Shaping a minibinder against an inositol monophosphatase family protein

A tryptophan stands out on the strands of this binding site, a broad aromatic ring with smaller nonpolar side chains nearby. The target is an inositol monophosphatase family protein from Nocardioidaceae, possibly a single domain of it, and the binder is a helical protein of 74 residues. Every structure and outcome here is computed, and none is measured.

Target sequence: MPLTTDAVMELMQSVAAEVITPRFRSLSQSQIHEKKPGDLVTVADREAEALLTRALQDAYPEAVILGEEHYAESPSLMGKFRAAGHGFTVDPVDGTKNFVNGSKDHAVMIAEVLDGVTVRGWIWQPEHGQAWVAERGGGVR

Starting binder: ESVKEEMVDEVIKKLKKENPNLTDDQVEKLRKNLTEILEMFESNGFDFENDPSDRKLLKKALTMIGFYEVLYLQ

The two are predicted to dock like this:
């Protein structure tokens, strides 16, 4: 079942409310991991990516969902992304350092790509309450 | 338009720093794609010319999308 642009934003907001916002300024040290010097990931990143990926995959069974952590574990996913021709990129916590440091300046970001062309985009800033959606050929929101 | 070019140039510079083996042809394809994405958001009401926070947010979005575009091109 395809998702409307508004339905995807609602999904992003729901996931953020469930697994991102409760951890804002409430992470323990065991929930924060440094993959490389200066490259952080938290339980919020991983859980949000998993939830967003599952929902998008359920709605678009033929699409490839490129989450940051999924790509890192399975680099061949990029080949599947190219071959499928339809996919989504997911950044569940853009600005993880800001998130870990308690700054409100972080966002959930999704892009939909069709045959190498980005056709829809979503940005949700949970702590600012600011949402942006865009469709190729779309008007002012 | 110079704001759009500046934003795209900044993102390109960042992506080239992280991917020094990009060819000139790949950089030009990336520039075209990022410009189209920026224009997509602008047509949907993103005011990056008059709102510095919108400009910062959109640069983050372009960098995220550009990261995957670089991987797609390689």

Each candidate edits the baseline, the best binder so far. Edited residues always belong to the binder, and the residues they touch belong to the target.

Candidate 1. What follows from Ser43→Ile/Gly45→Arg/Lys56→Arg/Lys60→Glu? Ser43 hydrogen-bonds to the backbone of Gly138 and Val140, Gly45 grazes Trp132, Lys56 grazes Asp105, and Lys60 rests against Asp94. Prediction: The candidate comes out behind, with no dependable placement on the target. Glutamate may repel Asp94, and isoleucine lacks serine's hydroxyl, but no single edit can be blamed.

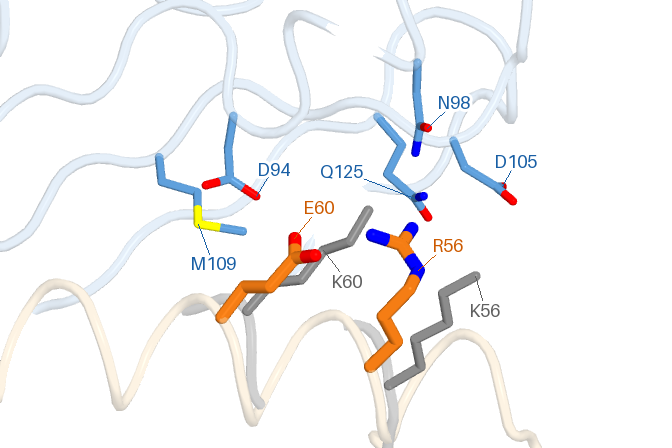
Lys60→Glu and Lys56→Arg near target Asp94 and Asp105, with old side chains in gray, new ones in orange and target residues in blue. Each close-up shows one of several predicted models, with close polar atoms joined by dashes; some don't hold up in repeat predictions, and the text doesn't count them.

Candidate 2. What does Ser53→Arg do in the third helix, where serine has no lasting contact? Prediction: The ranking is essentially unchanged, and serine stays. Arginine only brushes His128 and Gln130, probably too lightly to matter.

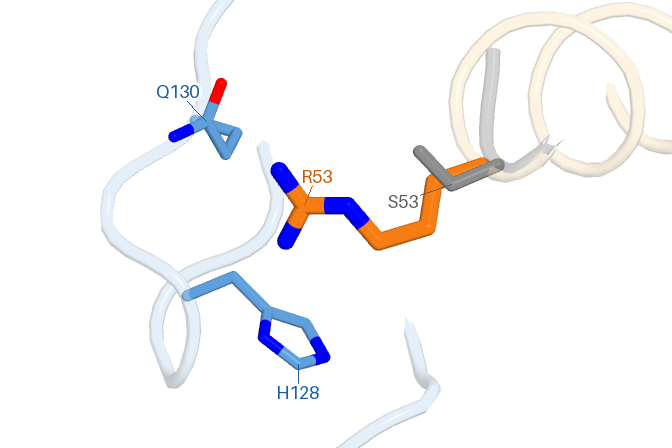
Ser53→Arg with target His128 and Gln130.

Candidate 3. How does Glu36→Phe/Leu57→Val/Tyr68→Lys fare? Glu36 skims Arg136, Leu57 lies against Ile123 and Gln125, and Tyr68 sits on Leu66 and Thr89. Prediction: The set is predicted to destabilize the complex greatly, and no reliable arrangement emerges. Losing an acid near arginine, shortening a packing residue and bringing a charge toward leucine could each contribute.

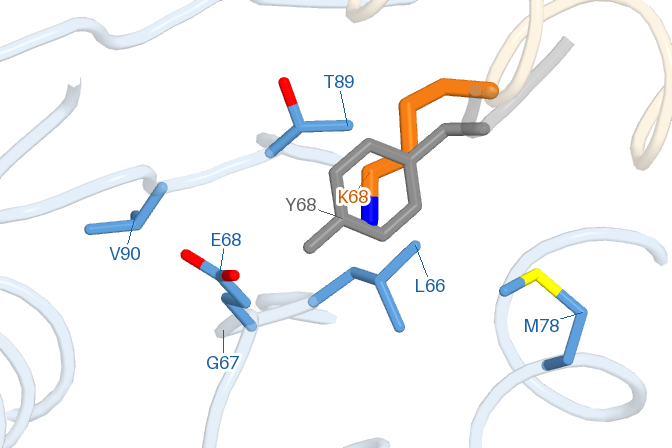
Tyr68→Lys with target Leu66, Met78 and Thr89.

Candidate 4. What about Leu57→Tyr alone, replacing the leucine on Ile123 and Gln125? Prediction: It falls behind the baseline. Tyrosine keeps Gln125 and reaches Ala107 and Trp132, but leaves Ile123. Leucine's shape may suit this spot better than a long, flat ring.

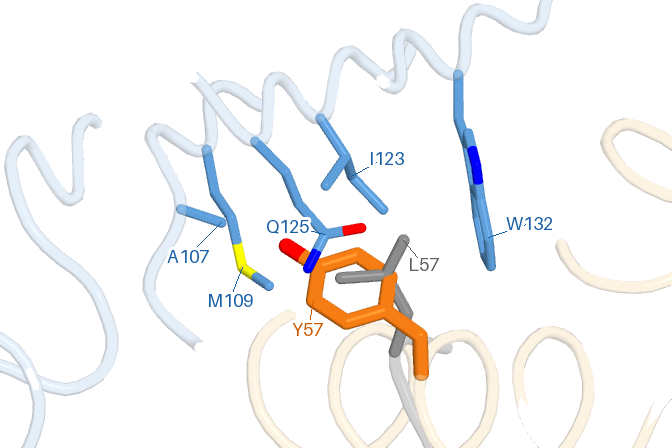
Leu57→Tyr with target Ala107, Ile123, Gln125 and Trp132.

Candidate 5. In the second helix, Asn44 touches Ala134 and hydrogen-bonds to the backbone of Glu135. What happens with Asn44→Phe? Prediction: This one comes out far behind, its position on the target uncertain. An exposed strand backbone favors a polar partner, and phenylalanine's side chain probably adds bulk while leaving it unsatisfied.

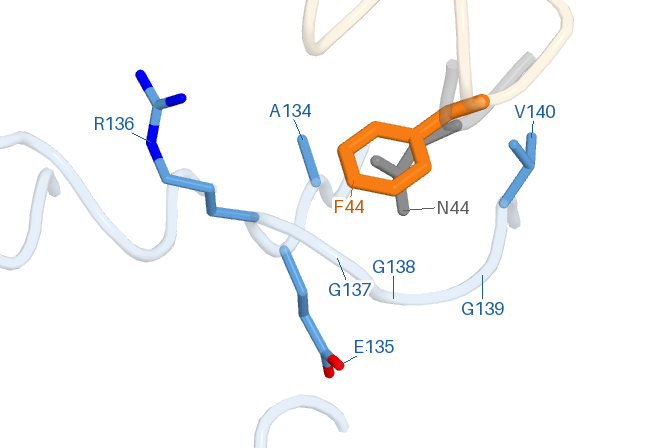
Asn44→Phe with target Ala134, Glu135 and Arg136.

Candidate 6. Near the binder's end, Leu71 touches the target's Tyr71 and Met78, and its backbone hydrogen-bonds to Arg82. What is the effect of Leu71→Ala? Prediction: The two designs finish about level, so the edit is not kept. Alanine loses Tyr71 but retains Met78 and the backbone bond, while binder Glu69 gains hydrogen bonds to Thr118 and binder Tyr72 gains one to the backbone of Phe81. Side-chain size seems to matter little here.

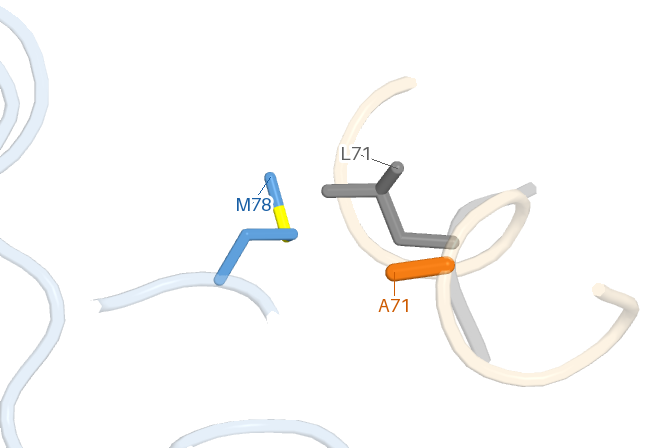
Leu71→Ala with target Met78, the old binder laid onto the new pose.

Candidate 7. Ile37, in the second helix, leans on Thr118. Where does Ile37→His land? Prediction: Far behind the baseline, with no trustworthy model of the complex. Isoleucine offers a nonpolar surface that can meet threonine's methyl group, and a flat, polar ring may be a poor substitute.

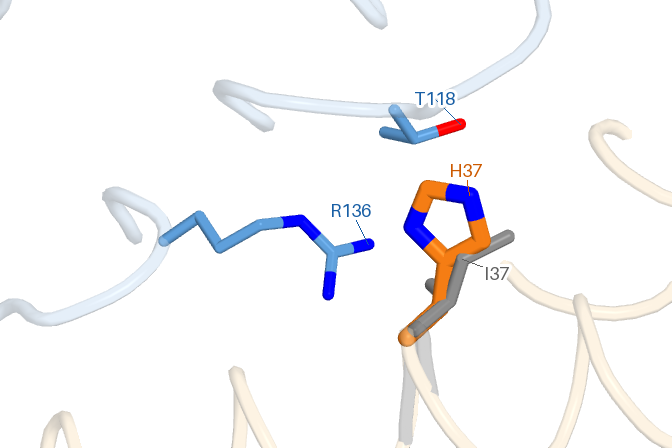
Ile37→His with target Thr118 and Arg136, the variant laid onto the earlier design's pose.

Candidate 8. Phe41 covers Gly121, Ile123 and Ala134 on the target's strands. What comes of Phe41→Leu? Prediction: A large destabilization is predicted, and the binder finds no convincing position. Glycine and alanine leave room that a broad ring can fill, so the smaller leucine likely leaves a gap.

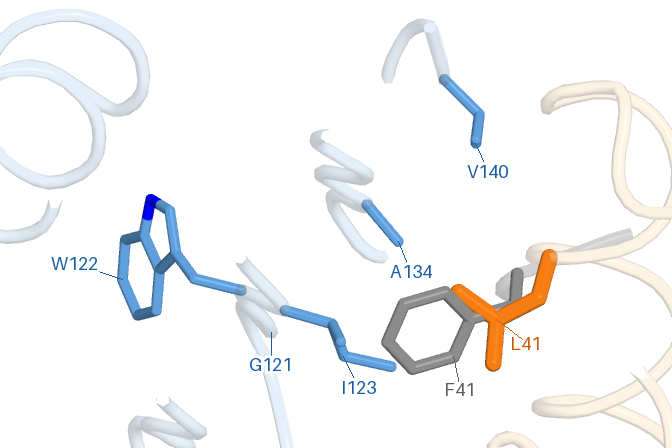
Phe41→Leu with target Gly121, Ile123 and Ala134.

Candidate 9. How does Tyr68→Met compare with the tyrosine lying on Leu66 and Thr89? Prediction: Methionine comes out behind, although it keeps both partners. Elsewhere, binder Glu69 gains a hydrogen bond to Thr118 and binder Asn44 slips off Ala134. These contacts do not clearly explain the decline.

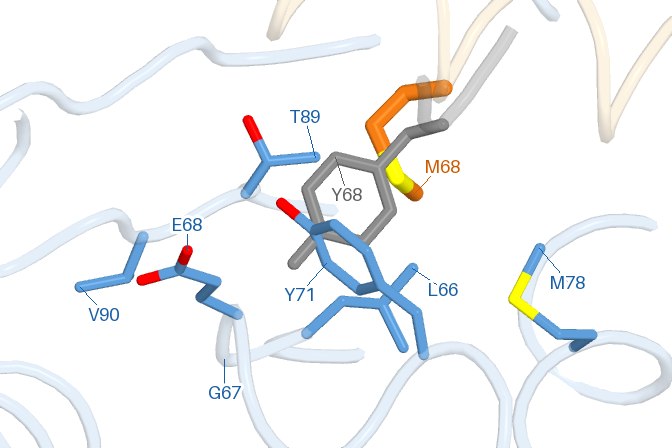
Tyr68→Met with target Leu66 and Thr89.

Candidate 10. What should we expect of Phe41→His/Asp54→Phe/Tyr72→Leu? Phe41 covers Gly121, Ile123 and Ala134, and Asp54 hydrogen-bonds to Gln130. Tyr72 meets Phe81, Arg82 and Gly116, with a backbone bond to Arg82. Prediction: The trio is predicted to destabilize the complex, leaving its geometry in doubt. Losing Phe41 is a plausible cause, given candidate 8, but the other edits may share responsibility.

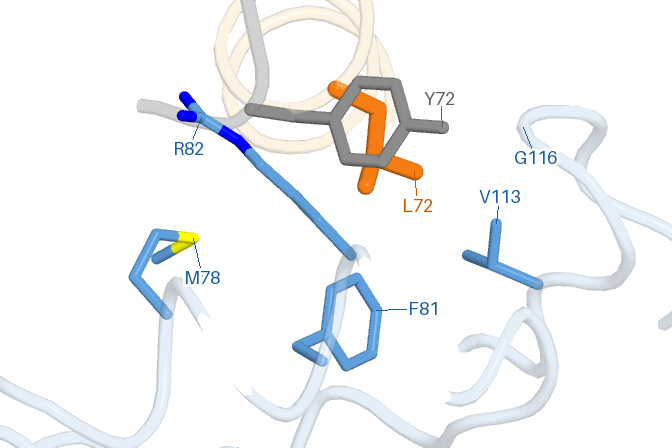
Tyr72→Leu with target Phe81, Arg82 and Gly116.

Candidate 11. And Tyr68→Ile, at the same contact with Leu66 and Thr89? Prediction: Isoleucine also comes out behind, and without a dependable pose there are no contacts to explain why. Together with methionine, it suggests that being nonpolar is not enough here.

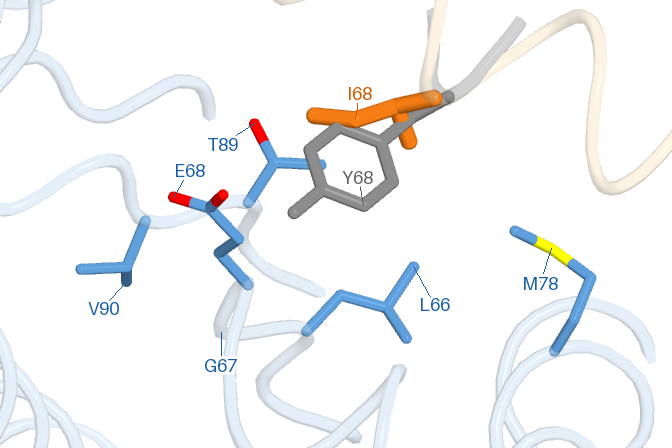
Tyr68→Ile with target Leu66 and Thr89, the variant laid onto the earlier design's pose.

Candidate 12. Phe46, in the loop between the second and third helices, touches Ile123 and Trp132. What does Phe46→Leu bring? Prediction: It comes out ahead and becomes the baseline. Leucine keeps only Trp132, but binder Asp54 now meets that ring too, and binder Phe41 reaches Val133. Binder Asn44 gives up Ala134 and gains a hydrogen bond to the backbone of Val133. A smaller loop residue may let its neighbors settle against the strand.

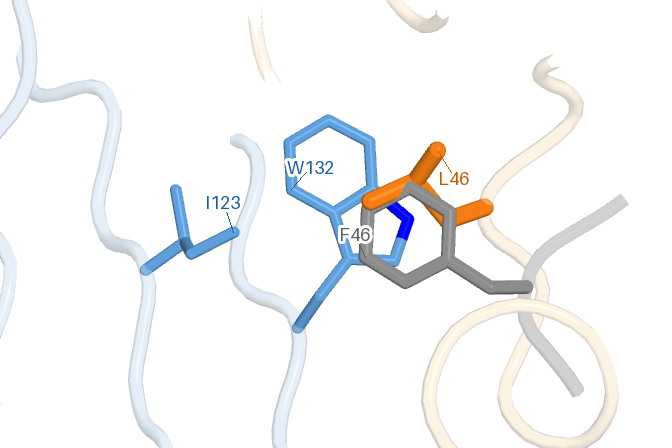
Phe46→Leu with target Ile123 and Trp132.

Candidate 13. Met40, in the second helix, lies along Ala134, Glu135 and Arg136. What is the result of Met40→Leu? Prediction: The edit is predicted to stabilize the complex and is carried forward. Leucine has the same partners, and the backbone of binder Asn33 gains a hydrogen bond to Arg136. Being less flexible than methionine, leucine may cost less to hold in place.

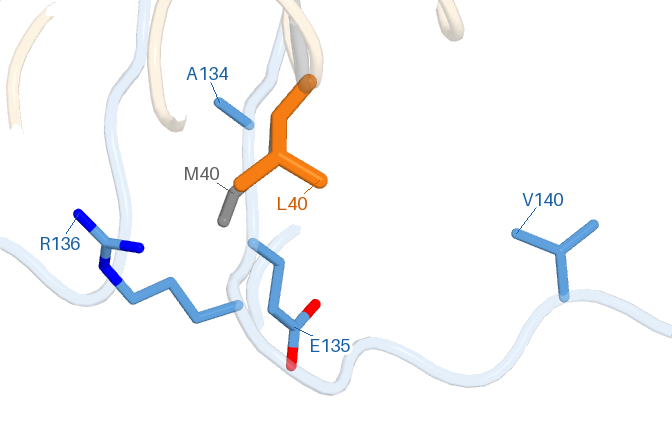
Met40→Leu with target Ala134, Glu135 and Arg136.

Candidate 14. Where does Asp25→Glu/Asp54→Glu/Ala61→Phe lead? Asp25 has no persistent target contact, Asp54 touches Trp132, and Ala61 faces Met109 and Ile123 from the third helix. Prediction: This combination moves ahead, and all three edits join the baseline. Glu25 stays off the interface and Glu54 stays on Trp132, while Phe61 keeps alanine's partners and adds Ile110, Ala111 and Gly121. Filling nonpolar space is a likely benefit, though the ring is never tested alone.

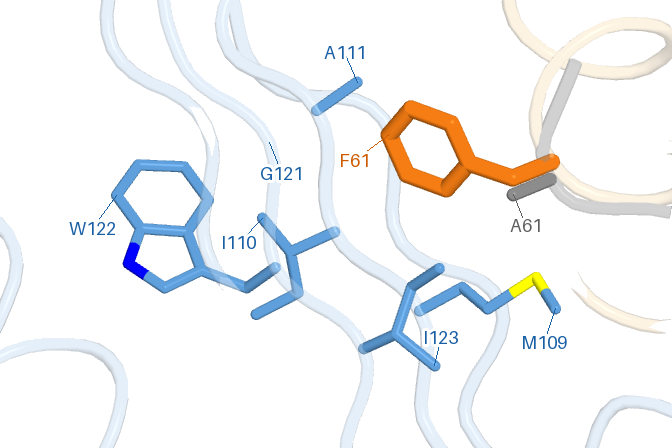
Ala61→Phe with target Met109, Ile110, Ala111, Gly121 and Ile123.

Candidate 15. How about Met7→Leu/Ser53→Arg/Tyr68→Val/Leu71→Pro? Neither Met7 nor Ser53 holds a steady contact. Tyr68 sits on Leu66 and Thr89, while Leu71 touches Met78 and bonds through its backbone to Arg82. Prediction: Together they are predicted to stabilize the complex, giving a new baseline. Leu7 remains off the interface, Arg53 lies against Asp105 and His128, Val68 trades Leu66 for Phe81, and Pro71 preserves leucine's contacts. Elsewhere in the binder, Lys60 gains Met109, Met64 gains Thr89 and Ile110, and Leu57 loses Ile123. The third helix may be reseating, but credit cannot be divided: Arg53 alone is neutral, and the other replacements for Tyr68 come out behind.

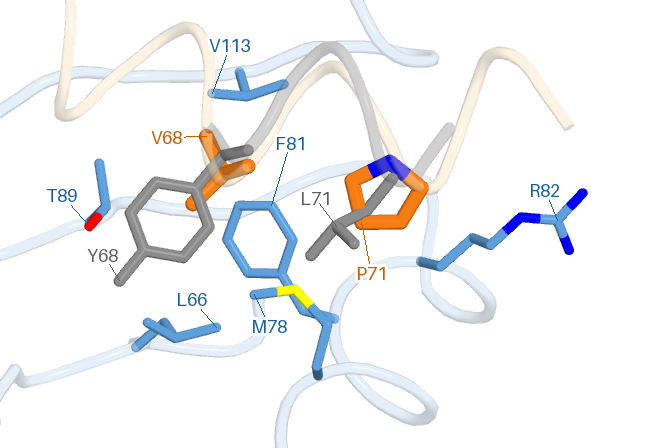
Tyr68→Val and Leu71→Pro with target Met78, Phe81, Arg82 and Thr89.

Candidate 16. Phe67, in the third helix, rests on the target's Tyr71 and Met78. What does Phe67→Ala do? Prediction: There is no appreciable change, and the baseline stands. Alanine just grazes Met78, and binder Met64 loses Ile110. The ring's contacts apparently contribute little.

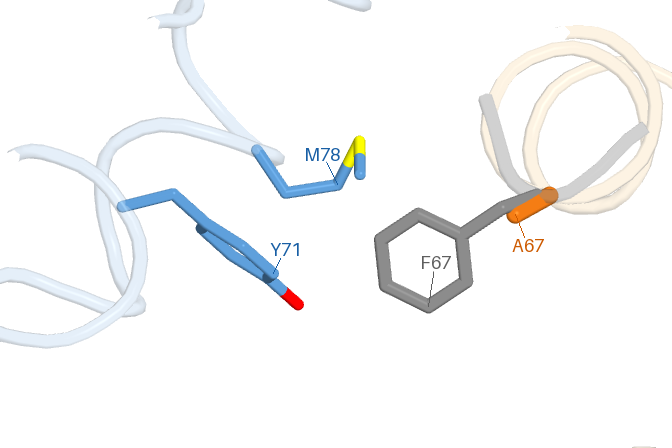
Phe67→Ala with target Tyr71 and Met78.

The overall best is candidate 15, which also carries the edits of candidates 12, 13 and 14. It comes out far ahead of the starting binder in the prediction, and its interface is modelled with confidence.

Final binder: ESVKEELVDEVIKKLKKENPNLTDEQVEKLRKNLTEILELFESNGLDFENDPRERKLLKKFLTMIGFVEVPYLQ

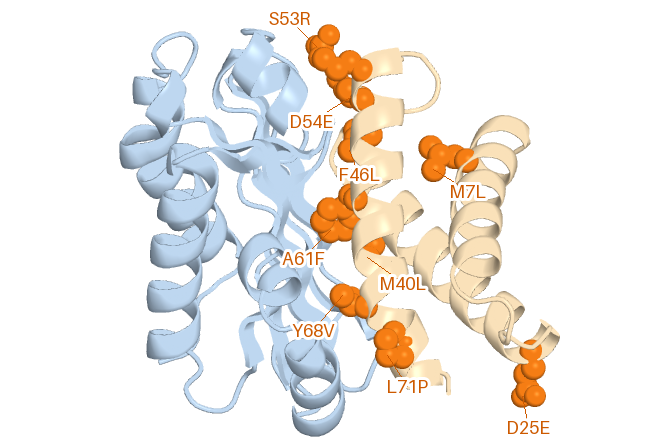
The final complex, with the target in pale blue, the binder in pale orange and side chains that differ from the start as orange spheres.

What does this target want? The predictions favor a well-fitted nonpolar core across its strands. Binder Phe41 supplies an aromatic ring over Gly121, Ile123 and Ala134, and Phe61, introduced alongside other edits, adds another by Met109 and Ala111. Medium-sized nonpolar side chains surround them: Ile37 on Thr118, Leu40 along Ala134 to Arg136, Leu46 and Leu57 at Trp132, and Met64 on Thr89 and Met109.

At the rim, the predictions favor a small polar side chain at binder position 44 to hydrogen-bond with the strand backbone. The final model also pairs binder Lys60 with Asp94 and binder Glu36 with Arg136 in salt bridges, and binder Glu69 hydrogen-bonds to Thr118, although none of these is tested in isolation. Binder positions 67 and 71 tolerate alanine, whereas position 68 is selective, with valine favored only as part of a group.

The predictions argue against shrinking Phe41, putting histidine at 37, placing phenylalanine at 44 or tyrosine at 57, and swapping Tyr68 alone for methionine or isoleucine. They favor matching each side chain to the room available, which can mean a ring over the target's glycine and alanine but a leucine beside its tryptophan.